The site on pyrroloquinoline quinone biosynthesis protein PqqC posed a mixed chemical problem. Its largely helical surface set nonpolar side chains among charged ones, many of them acidic, so a binder had to cover greasy patches while accommodating the polar groups around them. Every effect on binding reported here was a computational judgment, drawn from how a structure prediction model rated the interface, and neither structures nor outcomes were measured.

Target sequence: MLTQDLLALIDEKHLLKHPFYQAWSMGTLPIEVMKKYAEQYYHLERNFPNFLSAMLMSCDDESVRAHILDNFNDETGGSMNHRELWLQFGEAIGATREDMKNSEMLPETAAAIESFKELCSKSYLVGAAALAAYESQIPAIAAKKIEGLEKNYGVTEGIEFFRVHGIMDVKHANVWWDMIEAADLSDAQKEELRMASQKGAQVLWNFLDGILKAYMPEAVGMAC

Starting nanobody: QVQLVESGGGSVQAGGSLRLSCAASGTTFSDNTIGWFRQAPGKEREGVAALIGFFGATYYADSVKGRFTVSLDNAKNTVYLQMNSLKPEDTALYYCAAQELGSPLKLYEKLFDYWGQGTQVTVSA

Folding the sequences together gives this model.
């Protein structure tokens, strides 16, 4: 089944295998590096609704459109929108809202954003395969982040972002998988979706590489 | 070595209830996504319910939604499947399964690393 193949591709570069998250889990990631991570990830968080907007531009199926809009509304809705929740996390670990909002993007951060925009603009199915690589990993990552923050850094407040995404991104990823499973795809389209999921996983891996290269360069070689 | 052991299966009349249990050793269910699967005679095994151990988020197949409830007792490292308003169509061998890296609550068998041996549920008309 195509979806099983896509999940296998995503798992090859699963972010929990990355030295960044290994250091987070062991408590060896300096808090200063975690602050830089919060600054860089803010750019991904603030752009995520734009990836969904790009998918909407290519979508004419009413039920698919409704699902994309549901994800968009989850990300942007209410007084406790997800961008605000990320800012609260950054503050909980000593970052400032100013630094998160105004930080210069690392090349890998900018490349990840451009890659997701490009993939989501190609078609809503290519976008779904790419965003599934993103959102399907979030529940497990959120759990490990919460555990690491409490155990190794004493952070138990300002972490609502991870609780919300740990539950909500299960729903979001399943919607993407359901779209892909329902589609009648040619072999060429199946290969395009494999490449999209693989690219989505790879650019998120590269995003973490960029952070380690900039702020903790001695760690980069350990995963390779 | 991870082991999952199901119990609580049996026979019941339509409209009745049963509660299945799955106890784990060698892993902690709060670190896993747990799935319940079933295989009726002559049919393929299908996903019934799932739970993300850490967050408590649940998923149910449409055929059981509103009738079945999955829950976790962390202290006992045991997952339960409460099955109410049982129908003859619910007759199957029920399996507990777990996966460590947590996927979406799509119940694809190949995503689950650990499996129990199953417990039989029989619902008579």
């Amino acid at each position: 089944m195509l979806t099983q193949d896509l999940l296998a591709l995503i798992d090859e570069k699963h972010l929990l295998k990355h030295p960044f998250y290994q250091a987070w889990s062991m408590g060896t990631l300096p808090i200063e590096v975690m602050k830089k991570y919060a600054e860089q990830y803010y750019h991904l968080e603030r752009n995520f609704p734009n990836f969904l907007s790009a998918m909407l531009m290519s979508c004419d199926d009413e039920s698919v459109r409704a699902h994309i809009l549901d994800n968009f509304n989850d990300e942007t809705g209410g007084s406790m929108n997800h961008r605000e929740l990320w800012l609260q996390f950054g503050e909980a670990i000593g970052a400032t809202r100013e630094d998160m909002k105004n930080s210069e993007m690392l090349p890998e951060t900018a490349a990840a954003i451009e890659s997701f925009k490009e993939l989501c603009s190609k078609s809503y199915l290519v976008g779904a395969a790419a965003l599934a690589a993103y959102e399907s990993q979030i529940p497990a990552i959120a759990a490990k982040k919460i555990e690491g923050l409490e155990k190794n850094y004493g952070v138990t407040e300002g972490i609502e972002f991870f609780r919300v995404h740990g539950i909500m991104d299960v729903k979001h990823a399943n919607v993407w998988w359901d779209m892909i499973e329902a589609a009648d795809l040619s072999d060429a389209q199946k290969e395009e979706l494999r490449m999209a999921s693989q690219k989505g996983a790879q650019v998120l891996w590269n995003f973490l590489d960029g952070i380690l290269k900039a702020y903790m360069p001695e760690a980069v070689g350990m995963a390779c | 070595q991870v082991q999952l052991v199901e119990s609580g299966g049996g026979s019941v009349q339509a409209g009745g209830s049963l509660r299945l249990s799955c106890a784990a050793s060698g892993t902690t269910f709060s670190d896993n996504t747990i799935g319940w699967f079933r295989q009726a005679p002559g049919k393929e095994r299908e996903g019934v319910a799932a739970l993300i151990g850490f967050f408590g988020a649940t998923y149910y197949a449409d055929s059981v939604k509103g009738r079945f409830t999955v829950s976790l007792d962390n202290a006992k490292n045991t997952v339960y499947l409460q099955m109410n308003s049982l129908k003859p169509e619910d007759t199957a061998l029920y399996y507990c399964a777990a996966q460590e890296l947590g996927s979406p609550l799509k119940l694809y068998e190949k995503l689950f690393d650990y499996w129990g041996q199953g417990t039989q549920v029989t619902v008579s008309a």

Residues are numbered sequentially along each chain, without an antibody numbering scheme. Initially, the nanobody's CDR2 loop lay against the target around Ala143, Ile167 and Val170, while CDR3 reached Leu7, Trp177 and nearby acids. Each candidate was built from, and compared with, the incumbent, the best design up to that point.

## Candidate 1: positions 31 and 110

Asp31→Thr in CDR1 and Lys110→Arg in CDR3 were together predicted to boost binding. Asp31 had sat near the target's Glu147, acid beside acid, whereas neutral threonine just brushed Glu147 and Lys144. Lys110 had grazed the target's Gln4, and arginine formed a salt bridge with Asp5. The binder's Phe54 lost its contact with Glu147. Relief of repulsion and the new charge pair were both plausible contributors, but neither mutation was tested alone. This candidate became the incumbent.

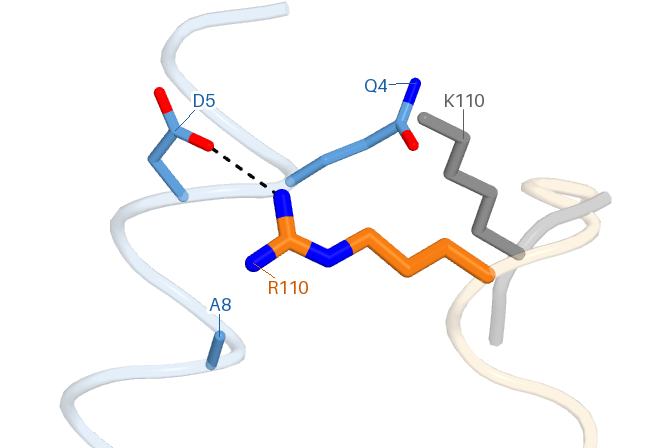
Lys110→Arg near the target's Gln4, Asp5 and Ala8, with the old side chain gray, the new one orange and target residues blue. Dashes in these pictures mark polar contacts in a single prediction; the discussion ignores those that don't recur across predictions.

## Candidate 2: position 57

With Ala57→Val in CDR2, the modelled interaction got stronger. Alanine had made no consistent contact with the target, but valine reached Ile167. Its extra methyl groups probably extended the hydrophobic surface buried by this loop. Valine was carried forward.

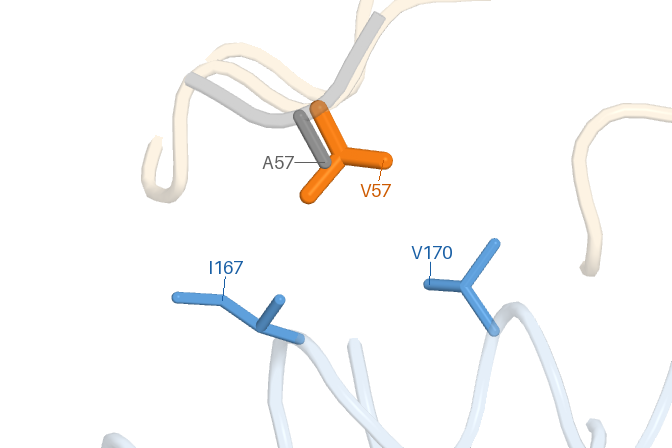
Ala57→Val beside the target's Ile167 and Val170.

## Candidate 3: position 104

Pro104→Tyr in CDR3 was predicted to be harmless, though no improvement. Proline had rested against the target's Leu7, Ser136 and Trp177. Tyrosine kept Leu7 and Ser136, gave up Trp177, and both contacted and hydrogen-bonded to Asp11. Elsewhere, the binder's Val57 reached Val170, Leu101 met Lys17, and Ser103 hydrogen-bonded to the backbone of Ser136. These additions brought no net gain, perhaps because losing Trp177 and proline's rigidity offset them. Proline stayed.

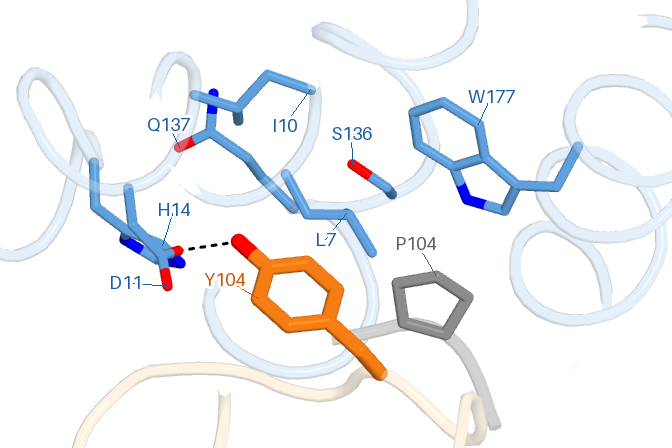
Pro104→Tyr among target residues including Leu7, Asp11, Ser136 and Trp177.

## Candidate 4: position 108

Tyr108→Gly in CDR3 was predicted to diminish binding. The tyrosine had lain across the target's Thr3, Gln4 and Leu7 and hydrogen-bonded to Glu181. Glycine, with no side chain, managed only a faint contact with Gln4. The cost likely reflected the loss of both a broad ring and its polar tip, and the incumbent stood.

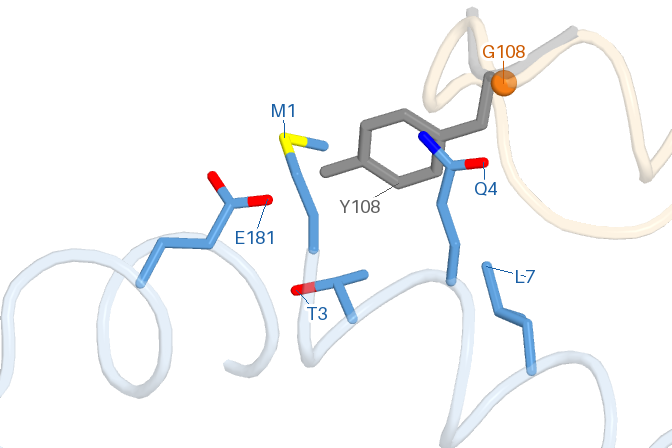
Tyr108→Gly near the target's Thr3, Gln4, Leu7 and Glu181.

## Candidate 5: position 106

The modelled interaction got much weaker with Lys106→Leu in CDR3. Lysine had leaned on the target's Trp177 while forming salt bridges with Asp178 and Glu181. Leucine preserved the Trp177 contact but could not pair with the acids. The binder's Pro104 also lost Trp177, and Tyr108 lost its hydrogen bond to Glu181. Nonpolar contact alone apparently fell short here, and the positive charge may have helped seat the surrounding loop. Lysine was retained.

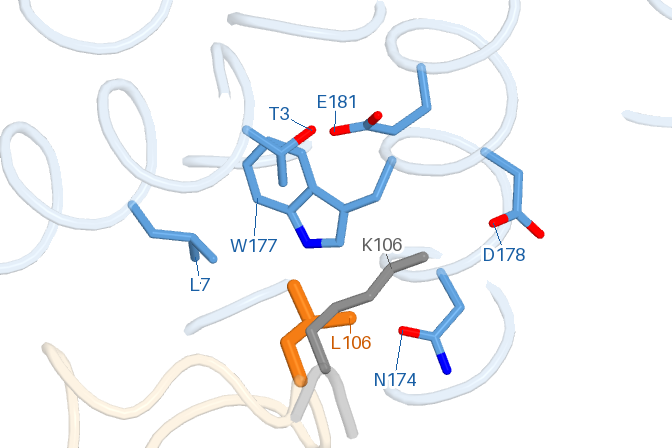
Lys106→Leu facing the target's Trp177, Asp178 and Glu181.

## Candidate 6: position 110

Arg110→Asn left predicted binding about the same. Arginine's salt bridge with the target's Asp5 disappeared, and asparagine instead settled against Gln4 and hydrogen-bonded to it. One polar interaction seemed able to replace another, which cautioned against crediting the first candidate's gain to that salt bridge alone. The incumbent kept its arginine.

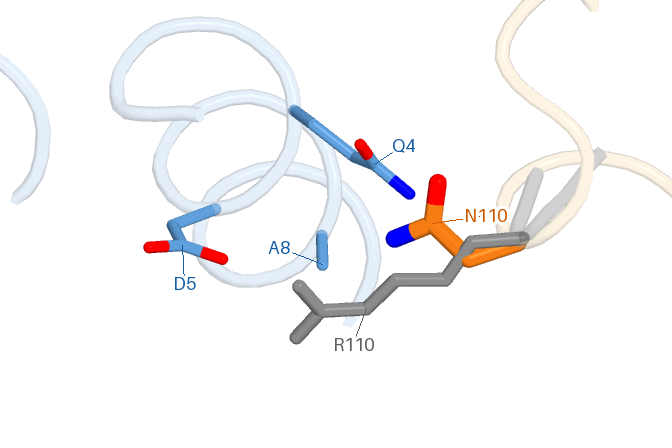
Arg110→Asn near the target's Gln4, Asp5 and Ala8.

## Candidate 7: position 52

Ile52→Tyr in CDR2 was predicted to be harmful. Isoleucine had contacted the target's Val170. Tyrosine lay against Pro139 and Ala143 instead, while the binder's Val57 picked up Val170. The contacts did not clearly explain the decline, although a bulky ring with a polar hydroxyl may have fitted this nonpolar patch less well. The mutation was dropped.

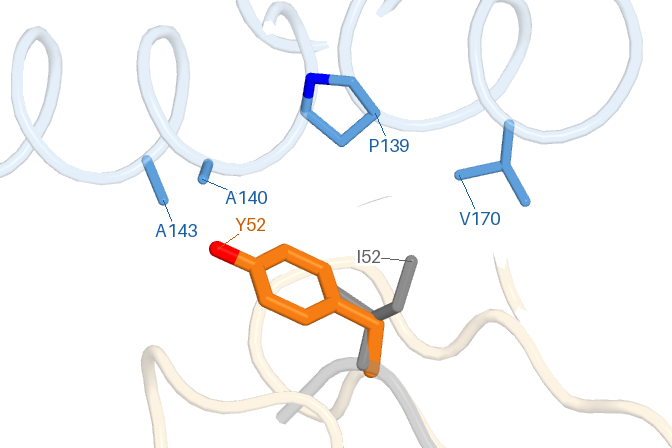
Ile52→Tyr near the target's Pro139, Ala140, Ala143 and Val170.

## Candidate 8: position 108

Tyr108→Lys was predicted to diminish binding sharply. Tyrosine's contacts with the target's Thr3, Gln4 and Leu7 and its hydrogen bond to Glu181 gave way to glancing contacts with Gln4 and Glu181, with no salt bridge. The binder's Leu101 also left His14. Gains elsewhere, of Phe54 with Glu147, Val57 with Val170 and Arg110 with Gln4, did not compensate. Taken with the glycine result, this suggested that the site wanted tyrosine's flat surface and hydroxyl, and that a nearby acid was no guarantee of a partner for lysine. Tyrosine stayed.

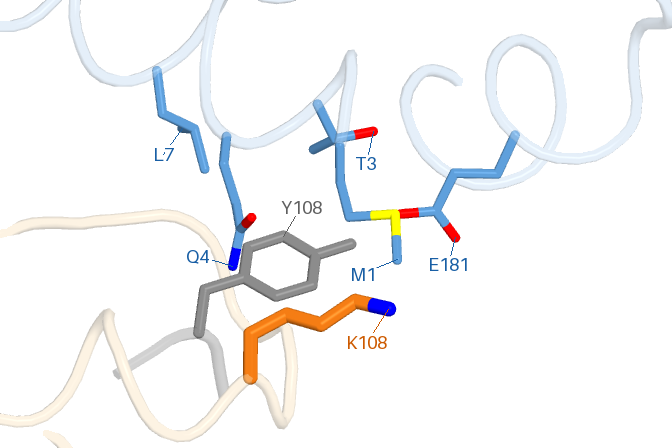
Tyr108→Lys beside the target's Thr3, Gln4, Leu7 and Glu181.

## Candidate 9: position 55

Phe55→Met in CDR2 made the modelled interaction far weaker. Phenylalanine had nestled among the target's Pro139, Ala142, Ala143, Ile146, Gly166 and Ile167. With methionine, the prediction offered no reliable binding geometry, so new contacts could not be assigned. Small residues such as alanine and glycine can leave room for a ring between helices, and a slender, flexible chain presumably filled that space poorly. Phenylalanine was kept.

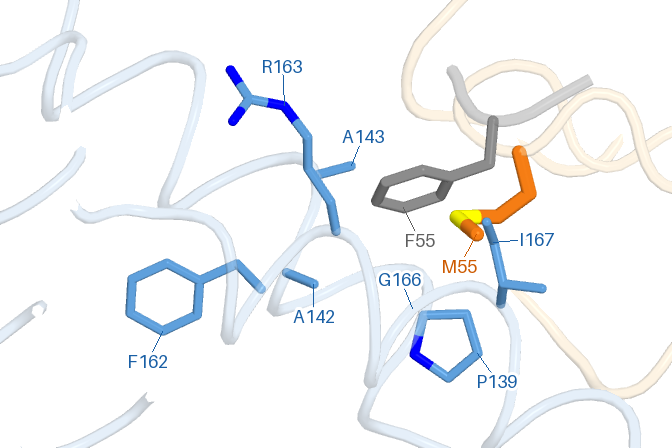
Phe55→Met among target residues including Pro139, Ala142, Ala143, Gly166 and Ile167.

## Candidate 10: positions 52 and 106

The combination of Ile52→Leu and Lys106→Arg was predicted to be helpful. Where isoleucine had pressed on the target's Val170, leucine only skimmed Pro139, Gly166 and Val170. Arginine preserved lysine's contact with Trp177 and its salt bridges with Asp178 and Glu181, and added a hydrogen bond to Asn174. The binder's Leu101 gained Lys17 and Arg110 gained Gln4, while Phe55 lost Pro139 and Pro104 lost Leu7 and Trp177. Arginine's broad guanidinium group suited the polar cluster, but the gain could not be assigned to either mutation separately. Both entered the incumbent.

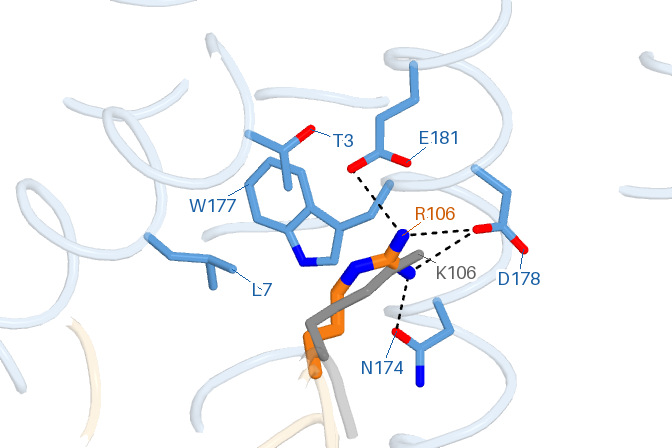
Lys106→Arg facing the target's Asn174, Trp177, Asp178 and Glu181.

## Candidate 11: position 106

Arg106→Trp was predicted to be very harmful. Arginine had engaged the target's Asn174, Trp177, Asp178 and Glu181, whereas tryptophan yielded no trustworthy placement. Like leucine, it lacked a charge to offer the acids, and its bulk may have added a steric problem. The incumbent was unchanged.

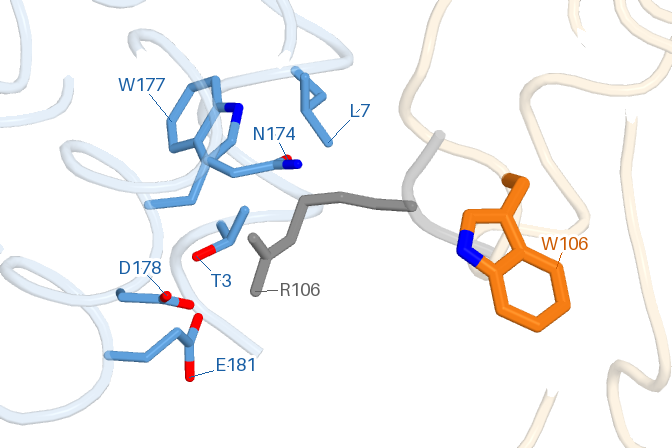
Arg106→Trp near the target's Asn174, Trp177, Asp178 and Glu181.

## Candidate 12: position 99

Gln99→Thr in CDR3 was predicted to boost binding. Glutamine had only grazed the target's Asp11, and threonine made no lasting contact at all. Elsewhere, the binder's Thr31 settled against Ala143 and Glu147, Leu52 closed on Pro139, and Leu101 lost Leu16. Direct contacts at position 99 could not explain the gain, so the shorter, branched side chain may have acted through the arrangement of the loops. This became the incumbent.

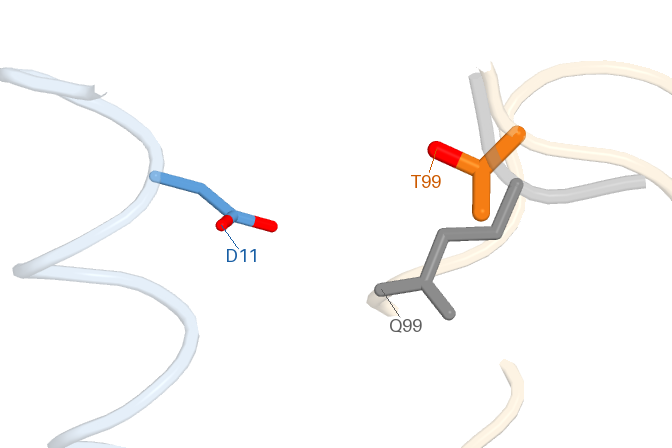
Gln99→Thr with the target's Asp11.

## Candidate 13: positions 31 and 104

With Thr31→Glu and Pro104→Asp together, the modelled interaction got much weaker. Threonine had contacted the target's Ala143, Lys144 and Glu147, hydrogen-bonding to Lys144. Glutamate formed a salt bridge with Lys144 but also brought negative charge against Glu147. Proline had touched Leu7, Ser136, Ala173 and Asn174, with a backbone hydrogen bond to Asn174. Aspartate kept only Leu7 and hydrogen-bonded to Trp177.

Among other shifts, the binder's Leu52 lost Pro139 as Phe55 regained it, Phe55 lost Arg163, and Val57 lost Val170. Repulsion at 31 and a charge in partly nonpolar surroundings at 104 were both possible causes, which this pairing could not separate. Neither mutation was kept.

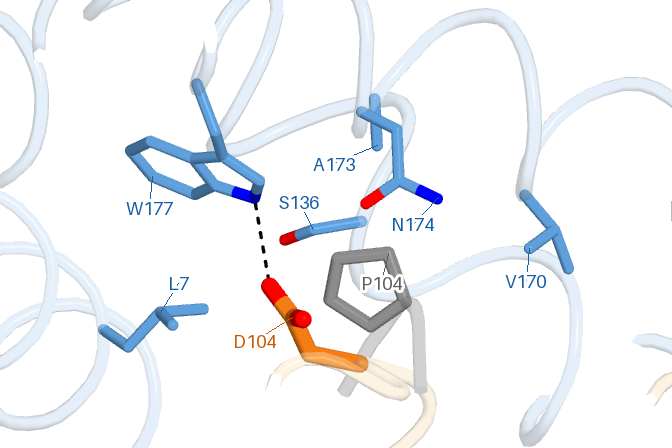
Pro104→Asp among target residues including Leu7, Ser136, Ala173, Asn174 and Trp177.

## Candidate 14: position 30

Ser30→Ile in CDR1 made no appreciable difference to predicted binding. Both side chains merely brushed the target's Glu147, so the added hydrophobic bulk probably had little to bury. The binder's Pro104 regained Trp177, while Thr31 lost its Ala143 contact and its hydrogen bond to Lys144. Serine remained.

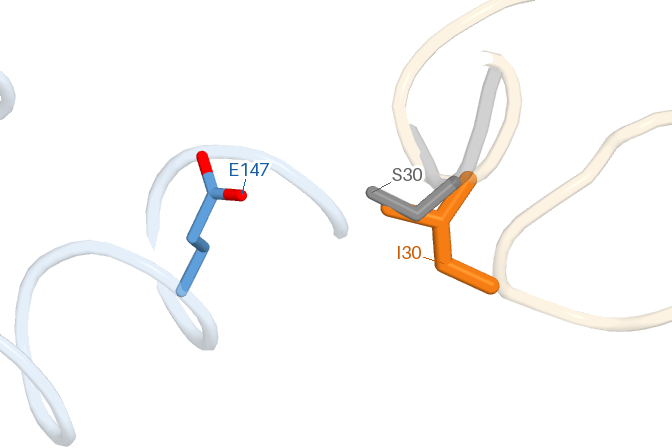
Ser30→Ile beside the target's Glu147.

## The resulting design

Candidate 12 was the best overall, carrying Asp31→Thr, Ile52→Leu, Ala57→Val, Gln99→Thr, Lys106→Arg and Lys110→Arg. Its interface was modelled with confidence, and it was predicted to bind far better than the starting nanobody.

Final sequence: QVQLVESGGGSVQAGGSLRLSCAASGTTFSTNTIGWFRQAPGKEREGVAALLGFFGVTYYADSVKGRFTVSLDNAKNTVYLQMNSLKPEDTALYYCAATELGSPLRLYERLFDYWGQGTQVTVSA

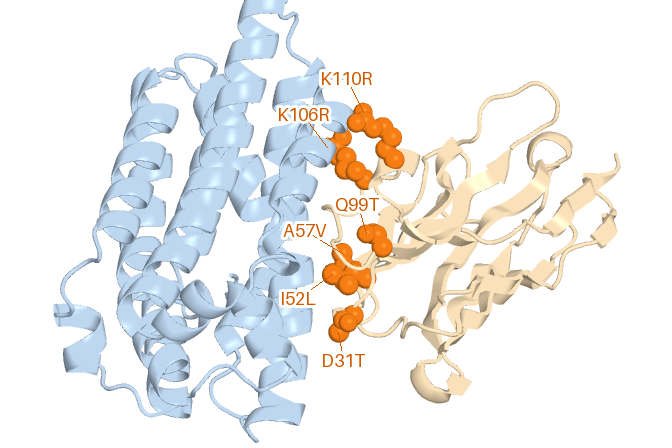
The whole final complex, with the target pale blue, the binder pale orange and side chains that differ from the start as orange spheres.

## What this target wanted

The predictions favored an interface carried by binder positions 55, 106 and 108. Position 55 wanted phenylalanine's ring in the nonpolar patch around the target's Ala143 and Ile167. Position 106 wanted a long, positive side chain, lysine or arginine, running past Trp177 to Asp178 and Glu181. Position 108 wanted tyrosine, covering Thr3, Gln4 and Leu7 while hydrogen-bonding to Glu181.

Around these anchors, the models preferred valine at 57, an aliphatic residue at 52 and threonine at 99. Neutral threonine at 31 also appeared to suit its place beside Glu147, although it was never tested alone. Positions 30, 104 and 110 tolerated isoleucine, tyrosine and asparagine, respectively, without benefit.

The predictions argued against giving up the rings at 55 and 108, putting an uncharged hydrophobe at 106, placing tyrosine at 52, or introducing acids at 31 and 104 together.